# Tracing a minibinder's contacts with a Massilia SmpA/OmlA lipoprotein

A phenylalanine, set in a loop just ahead of a proline, marked the binding site on this SmpA/OmlA domain-containing lipoprotein from an unclassified Massilia. Nearby helices added a mix of hydrophobic, polar and charged side chains. All structures and binding outcomes here came from computational prediction, and none was measured experimentally.

Target sequence: MFWAWLLAFGILQGCLGYSVEVQINTLGHDHFTVKGWAGADQVGRGRMVGSFLSQFPVTQLTRAEIRDLLGEPTGSIGRDDSLCYFVGPTTVVSQYGRGYLLIFFLDQGGKVRAVDIVPPVTIT

Starting binder, 65 residues: NALADLLEEFPKPPGNWEEIRIDMIEKFQKVPGDYSKLSPEEQAEYIEGWKIFFAALRKMREAAQ

Folding the sequences together gives this model.
């Protein structure tokens, strides 16, 4: 899993897998708005994630600020140092539920330190 | 006074907080196409503006409880 899309493309894994940024952009290119996200279903949210991440430098935002933008979390990985939203089609299944789980990992100050998506998005 | 002007433009709740949050953000938001393509100076101004706005939003939420 690679979540360094805000940094340069992950050189360590350049020929072995796709970055989190590429995986997220596979889900769609719809323009993110707070109103659009609030009214979208899970698939519609998946189409907006790439736009959201390009508009906001999330590693400079806190848990509370992400919640201000995206609303109540819809998923969990069972850790209080994360904030999670299910996105994409419910035919995707993981140990966490149905859909891709978009994970904002938090540092001890409650600021976002990394973003990931699980399970890996299949790119064809 | 930019904060005071912003707060005066929003409807007085009795609406639920979710509607207020969405309305305030839509009125505030200027959306760069891609944050990473802004100059460092523009990036700093952009994020500072959002931080001020989020602080104001949080104070409004606390006052509404």
């Amino acid at each position: 899993m690679f979540w360094a899309w805000l940094l340069a493309f992950g050189i360590l894994q350049g020929c072995l897998g796709y970055s989190v940024e590429v995986q997220i952009n596979t889900l769609g290119h719809d323009h993110f708005t707070v109103k659009g996200w609030a009214g979208a279903d899970q698939v519609g949210r998946g189409r907006m994630v790439g736009s959201f991440l390009s508009q906001f430098p999330v590693t400079q935002l806190t848990r509370a600020e992400i919640r201000d933008l995206l609303g109540e979390p819809t998923g969990s990985i069972g850790r209080d140092d994360s904030l999670c939203y299910f996105v994409g089609p419910t035919t995707v299944v993981s140990q966490y539920g149905r859909g891709y789980l978009l994970i904002f990992f938090l540092d001890q100050g409650g600021k976002v330190r990394a973003v990931d998506i699980v399970p890996p998005v299949t790119i064809t | 006074n930019a904060l005071a002007d912003l707060l005066e433009e929003f409807p007085k709740p009795p609406g639920n907080w979710e509607e207020i949050r969405i309305d305030m953000i839509e009125k505030f938001q200027k959306v760069p196409g891609d944050y990473s393509k802004l100059s460092p100076e523009e990036q700093a101004e952009y994020i500072e503006g959002w931080k001020i706005f989020f602080a104001a939003l949080r104070k409004m939420r606390e006052a509404a409880q």

The binder faced the target with its second and third helices and the loop between them. Every substitution was made in the binder, and each variant was compared with the baseline, the best design up to that point.

## Lys30Glu/Glu48Lys

Lys30 in helix 2 and Glu48 in helix 3 had no stable contact with the target. Swapping their charges was predicted to weaken binding.

Neither new residue reached the target, but contacts moved elsewhere. Binder Tyr35 lost its hydrogen bonds to target Ser54 and Gln60, while binder Asp34 and Ser36 bonded to Ser54, and binder Gln29 to the backbone of target Val34. Any effect was probably indirect, and the starting design remained the baseline.

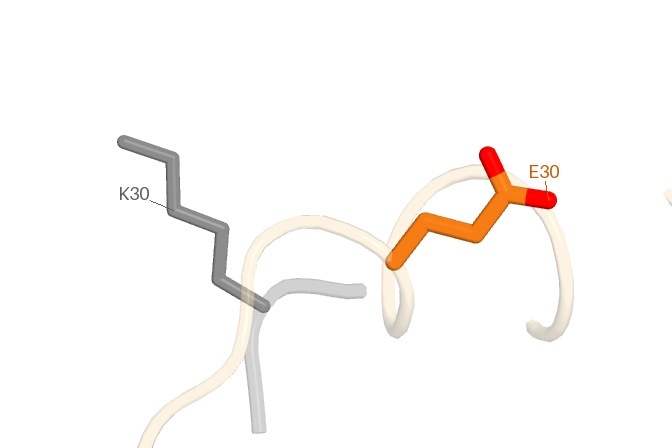
Lys30Glu with the old binder overlaid on the new pose, old side chain gray and new orange; target residues, blue in these close-ups, are too distant to appear. Throughout, dashed lines are the polar contacts of just the one model drawn; the discussion ignores those that don't recur across predictions.

## Ala44Glu

Ala44, in helix 3, made no lasting target contact. Glutamate there was predicted to be tolerated, leaving binding about the same. It also stayed clear of the target, which probably explained the indifference, and it was not kept.

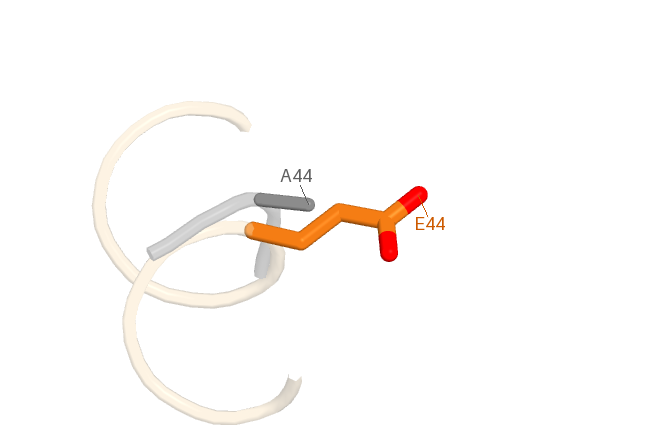
Ala44Glu, with no target residue near enough to draw.

## Ile47Gln/Lys51Gln

In helix 3, Ile47 rested against target Pro57 and Gln60. Lys51 formed a salt bridge with target Glu65 and a hydrogen bond to the Gln60 backbone. Changing both to glutamine was predicted to be severely damaging.

The variant could not be placed reliably on the target and was dropped. It gave up a hydrophobic side chain and a complementary charge together, so either loss could have been responsible.

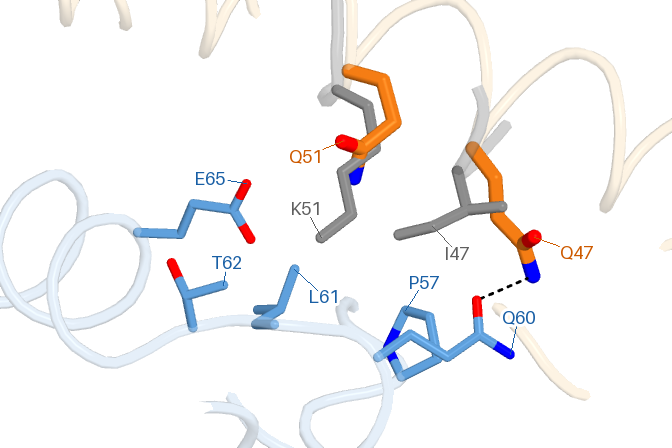
Ile47Gln/Lys51Gln beside target Pro57, Gln60, Leu61, Thr62 and Glu65.

## Phe54Met

Phe54 of helix 3 lay against target Glu65, Asp68 and Leu69. Methionine in its place was predicted to weaken binding sharply, and no dependable pose emerged. A flexible chain, though still hydrophobic, probably could not cover this patch as the broad, rigid ring had. Phenylalanine stayed.

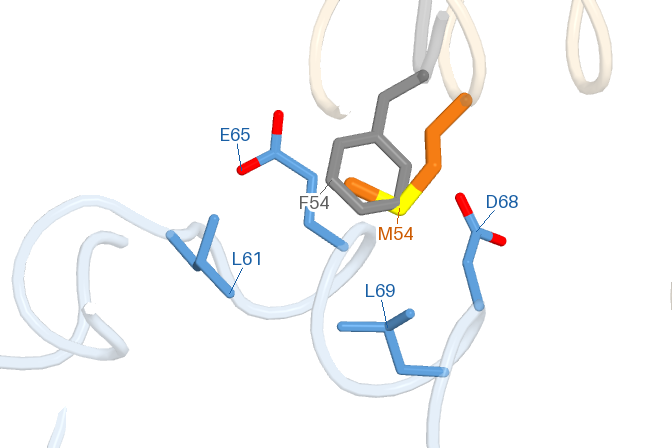
Phe54Met beside target Leu61, Glu65, Asp68 and Leu69.

## Val31Ile/Glu48Lys

Neither Val31, late in helix 2, nor Glu48 in helix 3 touched the target consistently. This pair of substitutions was predicted to strengthen binding and became the baseline.

Ile31 now packed against target Gln55 and Phe56, while Lys48 remained out of contact. Isoleucine's extra carbon plausibly closed a small gap, although neither substitution was tried alone and the credit could not be divided.

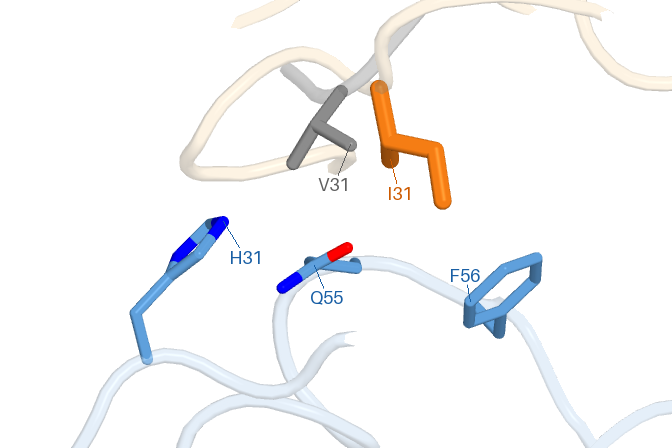
Val31Ile beside target His31, Gln55 and Phe56.

## Lys51Gln

Lys51 still paired with target Glu65 and bonded to the Gln60 backbone. On its own, glutamine here was predicted to be highly damaging.

Gln51 held no steady contact, and new packing between binder Tyr46 and target Pro57 did not compensate. The shorter, neutral side chain presumably lacked the reach and charge to engage Glu65. Lysine was retained, and its loss may also have accounted for much of the Ile47Gln/Lys51Gln result.

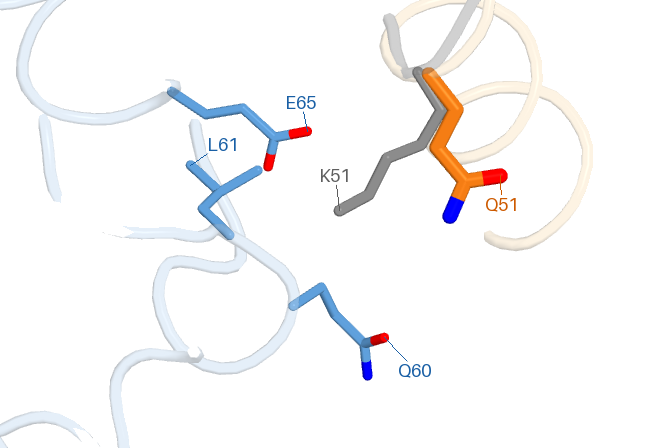
Lys51Gln beside target Gln60, Leu61 and Glu65.

## Ala44Glu, repeated

Ala44 still lay outside the interface. On the current baseline, glutamate was predicted to weaken binding and was rejected.

Glu44 touched nothing on the target, yet binder Ile31 lost its packing on target Gln55, and binder Gly33 its backbone hydrogen bond to target Ser54. How the change reached them was unclear, but a substitution tolerated in one design had not transferred to the next.

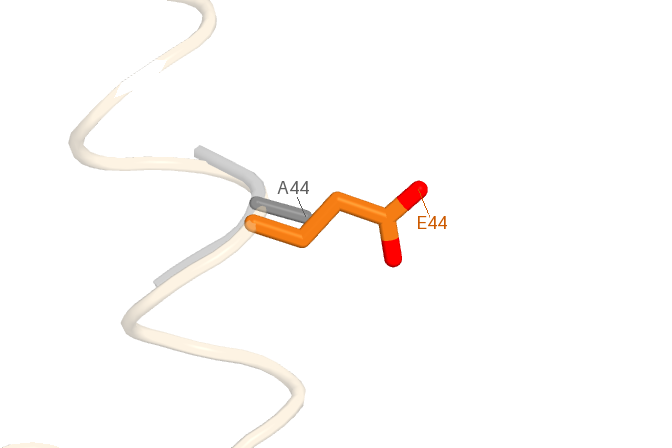
Ala44Glu, again with no target residue within drawing distance.

## Phe10Met

Phe10 sat in a binder loop with no persistent target contact. Its replacement by methionine was predicted to be damaging.

Met10 made no contact either, and the same Ile31 and Gly33 interactions disappeared. The ring may have supported the binder's own fold, though the interface contacts could not establish that. The baseline stood.

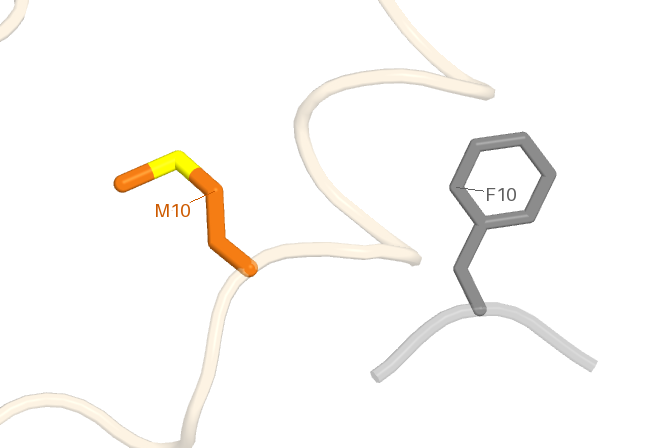
Phe10Met with the old binder overlaid on the new pose and no target residue close enough to show.

## Pro32Met/Trp50Met

Pro32, at the end of helix 2, only grazed target Gln55, while Trp50 in helix 3 packed against target Phe56 and Leu69. Two methionines here were predicted to strengthen binding greatly, and both were carried forward.

The binder shifted on the target. Met50 settled against target Pro57 and Leu61, and Met32 had no stable contact. Binder Gln29 gained packing on target Phe56, while binder Asp34 packed on target Gln55 and binder Tyr35 bonded to it backbone to backbone. Binder Ile22 left target Ala38, and the Ile31 contact with Gln55 and the Gly33 bond to Ser54 were lost.

A slimmer residue at 50 may have allowed closer seating, or removing proline may have freed the adjoining backbone. The variant did not separate these explanations.

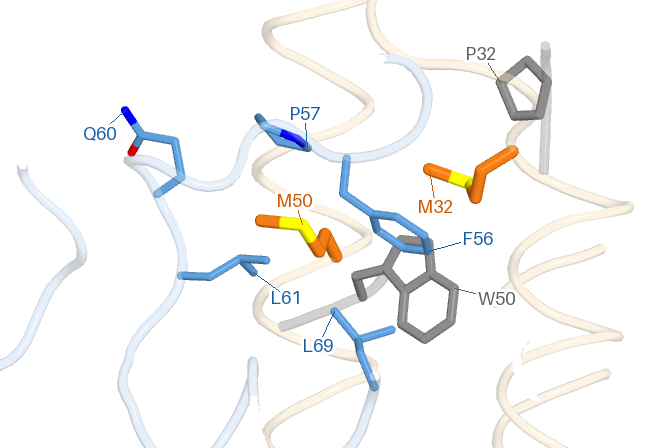
Trp50Met and Pro32Met, with target Phe56, Pro57, Gln60, Leu61 and Leu69.

## Ser36Pro

Ser36, in the binder's connecting loop, packed against target Ser54 and hydrogen-bonded to both its backbone and side chain. Proline was predicted to weaken binding drastically, leaving no trustworthy pose. With neither a hydroxyl nor a backbone NH, it probably could not sustain those bonds. Serine stayed.

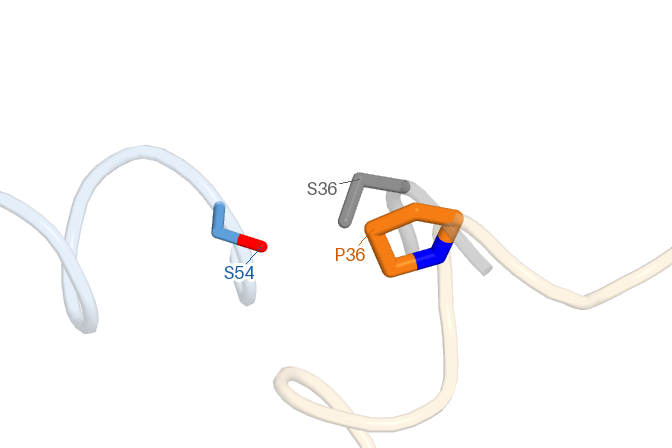
Ser36Pro beside target Ser54, with the variant overlaid on the earlier pose.

## Asp34Tyr/Arg61Tyr

Loop residue Asp34 leaned on target Gln55, and Arg61 of helix 3 formed a salt bridge with target Asp68. Tyrosine at both positions was predicted to be very damaging.

No convincing complex was modelled, and the pair was discarded. Losing the salt bridge was one likely cause and crowding the loop another, but neither was isolated.

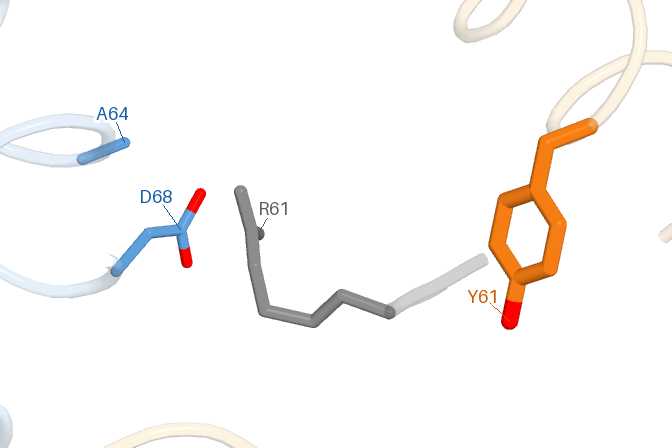
Arg61Tyr beside target Ala64 and Asp68, with the variant overlaid on the earlier pose.

## Arg21His

Arg21 in helix 2 lay against target Asp68 and hydrogen-bonded to its backbone. Histidine was predicted to weaken binding substantially and was not adopted.

His21 nevertheless kept both interactions. Binder Ile22 lost its packing on target Val34, while binder Ile47 gained some on target Pro57. These changes hardly explained so large a decline; arginine's length and positive charge may have suited the acidic surroundings better than a short, mostly neutral ring.

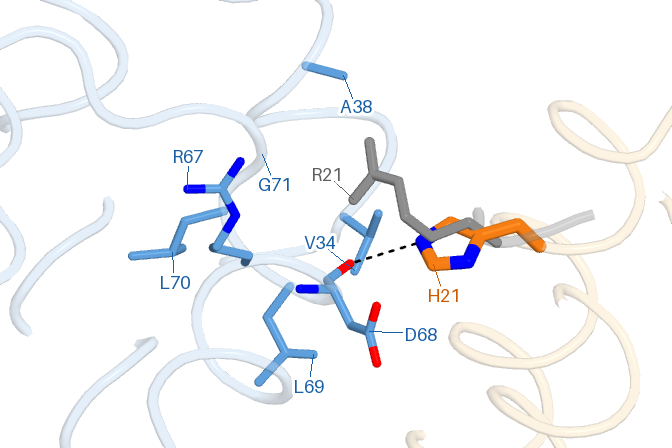
Arg21His among target Val34, Ala38, Arg67, Asp68, Leu69, Leu70 and Gly71.

## Ile22Ser/Gln29His

In helix 2, Ile22 packed against target Val34 and Lys35, and Gln29 hydrogen-bonded to target Gln55 while resting on Phe56. The double substitution was predicted to be damaging, so the baseline held.

Ser22 touched the same residues, though with less nonpolar surface to offer, and His29 merely packed on Gln55. Binder Asp23 gained a salt bridge with target Lys35, but binder Glu26 lost its bond to that lysine's backbone, and binder Leu57 left target Asp68. Thinner packing and lost hydrogen bonds probably outweighed the new charge pair.

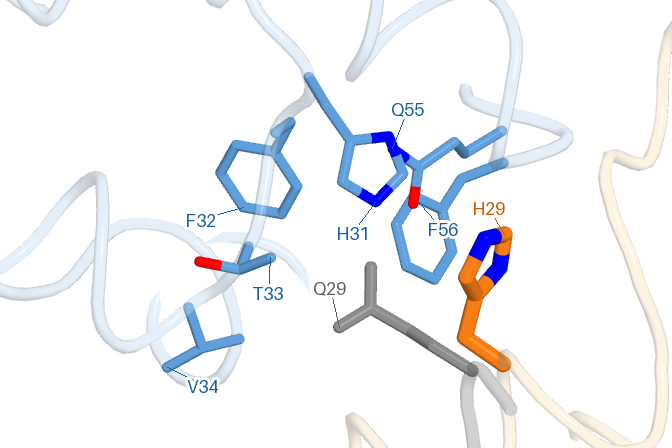
Gln29His among target His31, Phe32, Thr33, Val34, Gln55 and Phe56.

## Tyr35Pro

Loop residue Tyr35 made a backbone-to-backbone hydrogen bond with target Gln55 and covered target Phe56 and Pro57. Proline here was predicted to weaken binding and was set aside.

Pro35 only packed on Gln55. Helix 2 also traded contacts, gaining some with target Ala38 and Asp68 and a salt bridge to Lys35, but losing Leu69 packing and hydrogen bonds to Lys35 and Gln55. Removing both the aromatic ring and the backbone NH probably loosened the loop's hold.

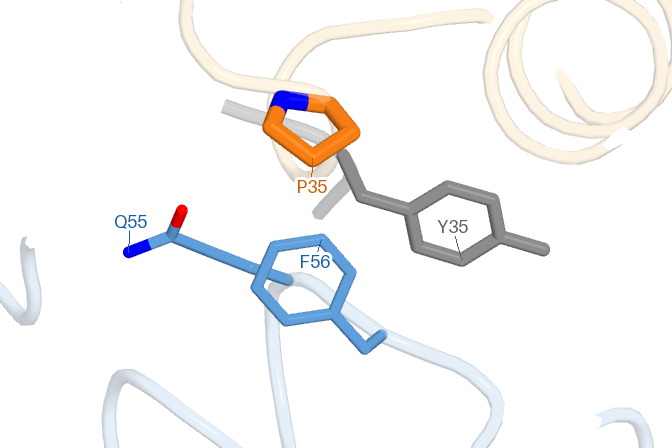
Tyr35Pro beside target Gln55 and Phe56, with the old binder overlaid on the new pose.

## Gln29Leu/Lys51Ala

Gln29 bonded to target Gln55 and packed on Phe56, whereas Lys51, since the shift in pose, only brushed target Gln60. Leucine and alanine at these positions were predicted to weaken binding markedly, and neither was kept.

Leu29 retained the Phe56 packing but could not form the side-chain hydrogen bond. Ala51 had no stable contact, and binder Ile25 gained packing on target Asp68. The missing amide was a plausible cause, though Lys51 may still have offered longer-range attraction to target Glu65.

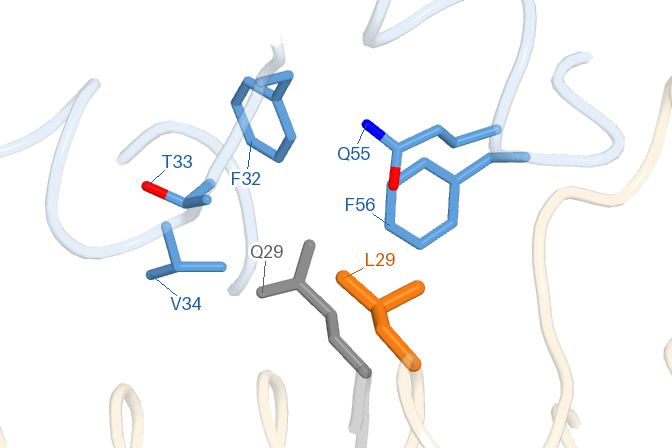
Gln29Leu among target Phe32, Thr33, Val34, Gln55 and Phe56.

## Pro13Asn

Pro13 lay in a binder loop with no steady target contact. Asparagine was predicted to be advantageous and was carried forward. It made no stable contact either, so the interface did not explain the gain; a change in the loop's conformation was one possibility.

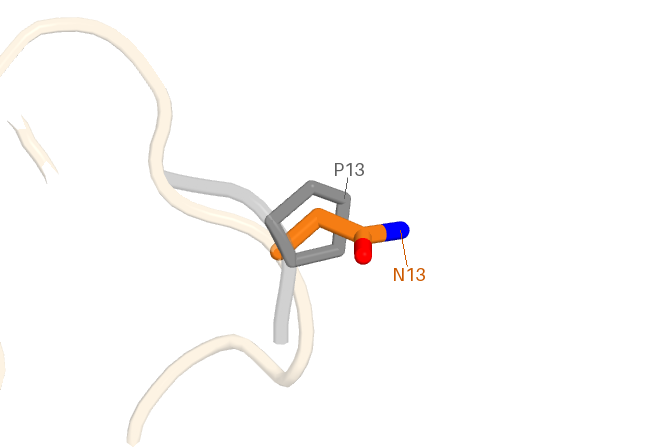
Pro13Asn, with no target residue near enough to draw.

## The resulting design

The best design combined Pro13Asn, Val31Ile, Pro32Met, Glu48Lys and Trp50Met. It had a confidently modelled interface and was predicted to bind far better than the start, although of these residues only Met50 remained in steady contact with the target.

Final sequence: NALADLLEEFPKNPGNWEEIRIDMIEKFQKIMGDYSKLSPEEQAEYIKGMKIFFAALRKMREAAQ

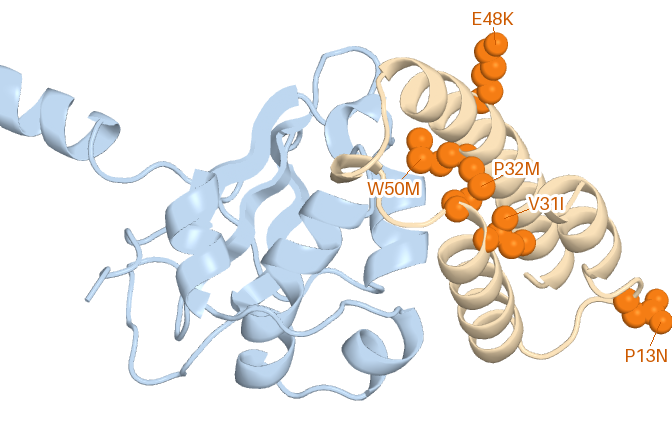
The whole final complex, target pale blue and binder pale orange, with side chains that differ from the start as orange spheres.

## What the target wanted from a binder

The predictions favored hydrophobic cover around target Phe56, Pro57, Leu61 and Leu69, supplied by binder Ile25, Phe28, Tyr35, Tyr46, Met50 and Phe54, with binder Ile22 against target Val34. Position 54 preferred its aromatic ring, whereas flexible methionine served at 50 when introduced with Met32.

Target Ser54 and Gln55 called for hydrogen-bonding partners: serine at binder position 36, glutamine at 29, and the backbones of 35 and 36. Near acidic target Glu65 and Asp68, the predictions favored long, positive side chains. Arginine at 21 and lysine at 51 were each supported by a single substitution, the latter before the pose shifted, while the case for Arg61 rested on its salt bridge and a double substitution.

The changes to avoid were proline at 35 or 36, loss of those positive charges, and methionine in place of Phe54 or Phe10. Positions away from the target could not be assumed neutral, since substitutions there moved predicted binding in both directions.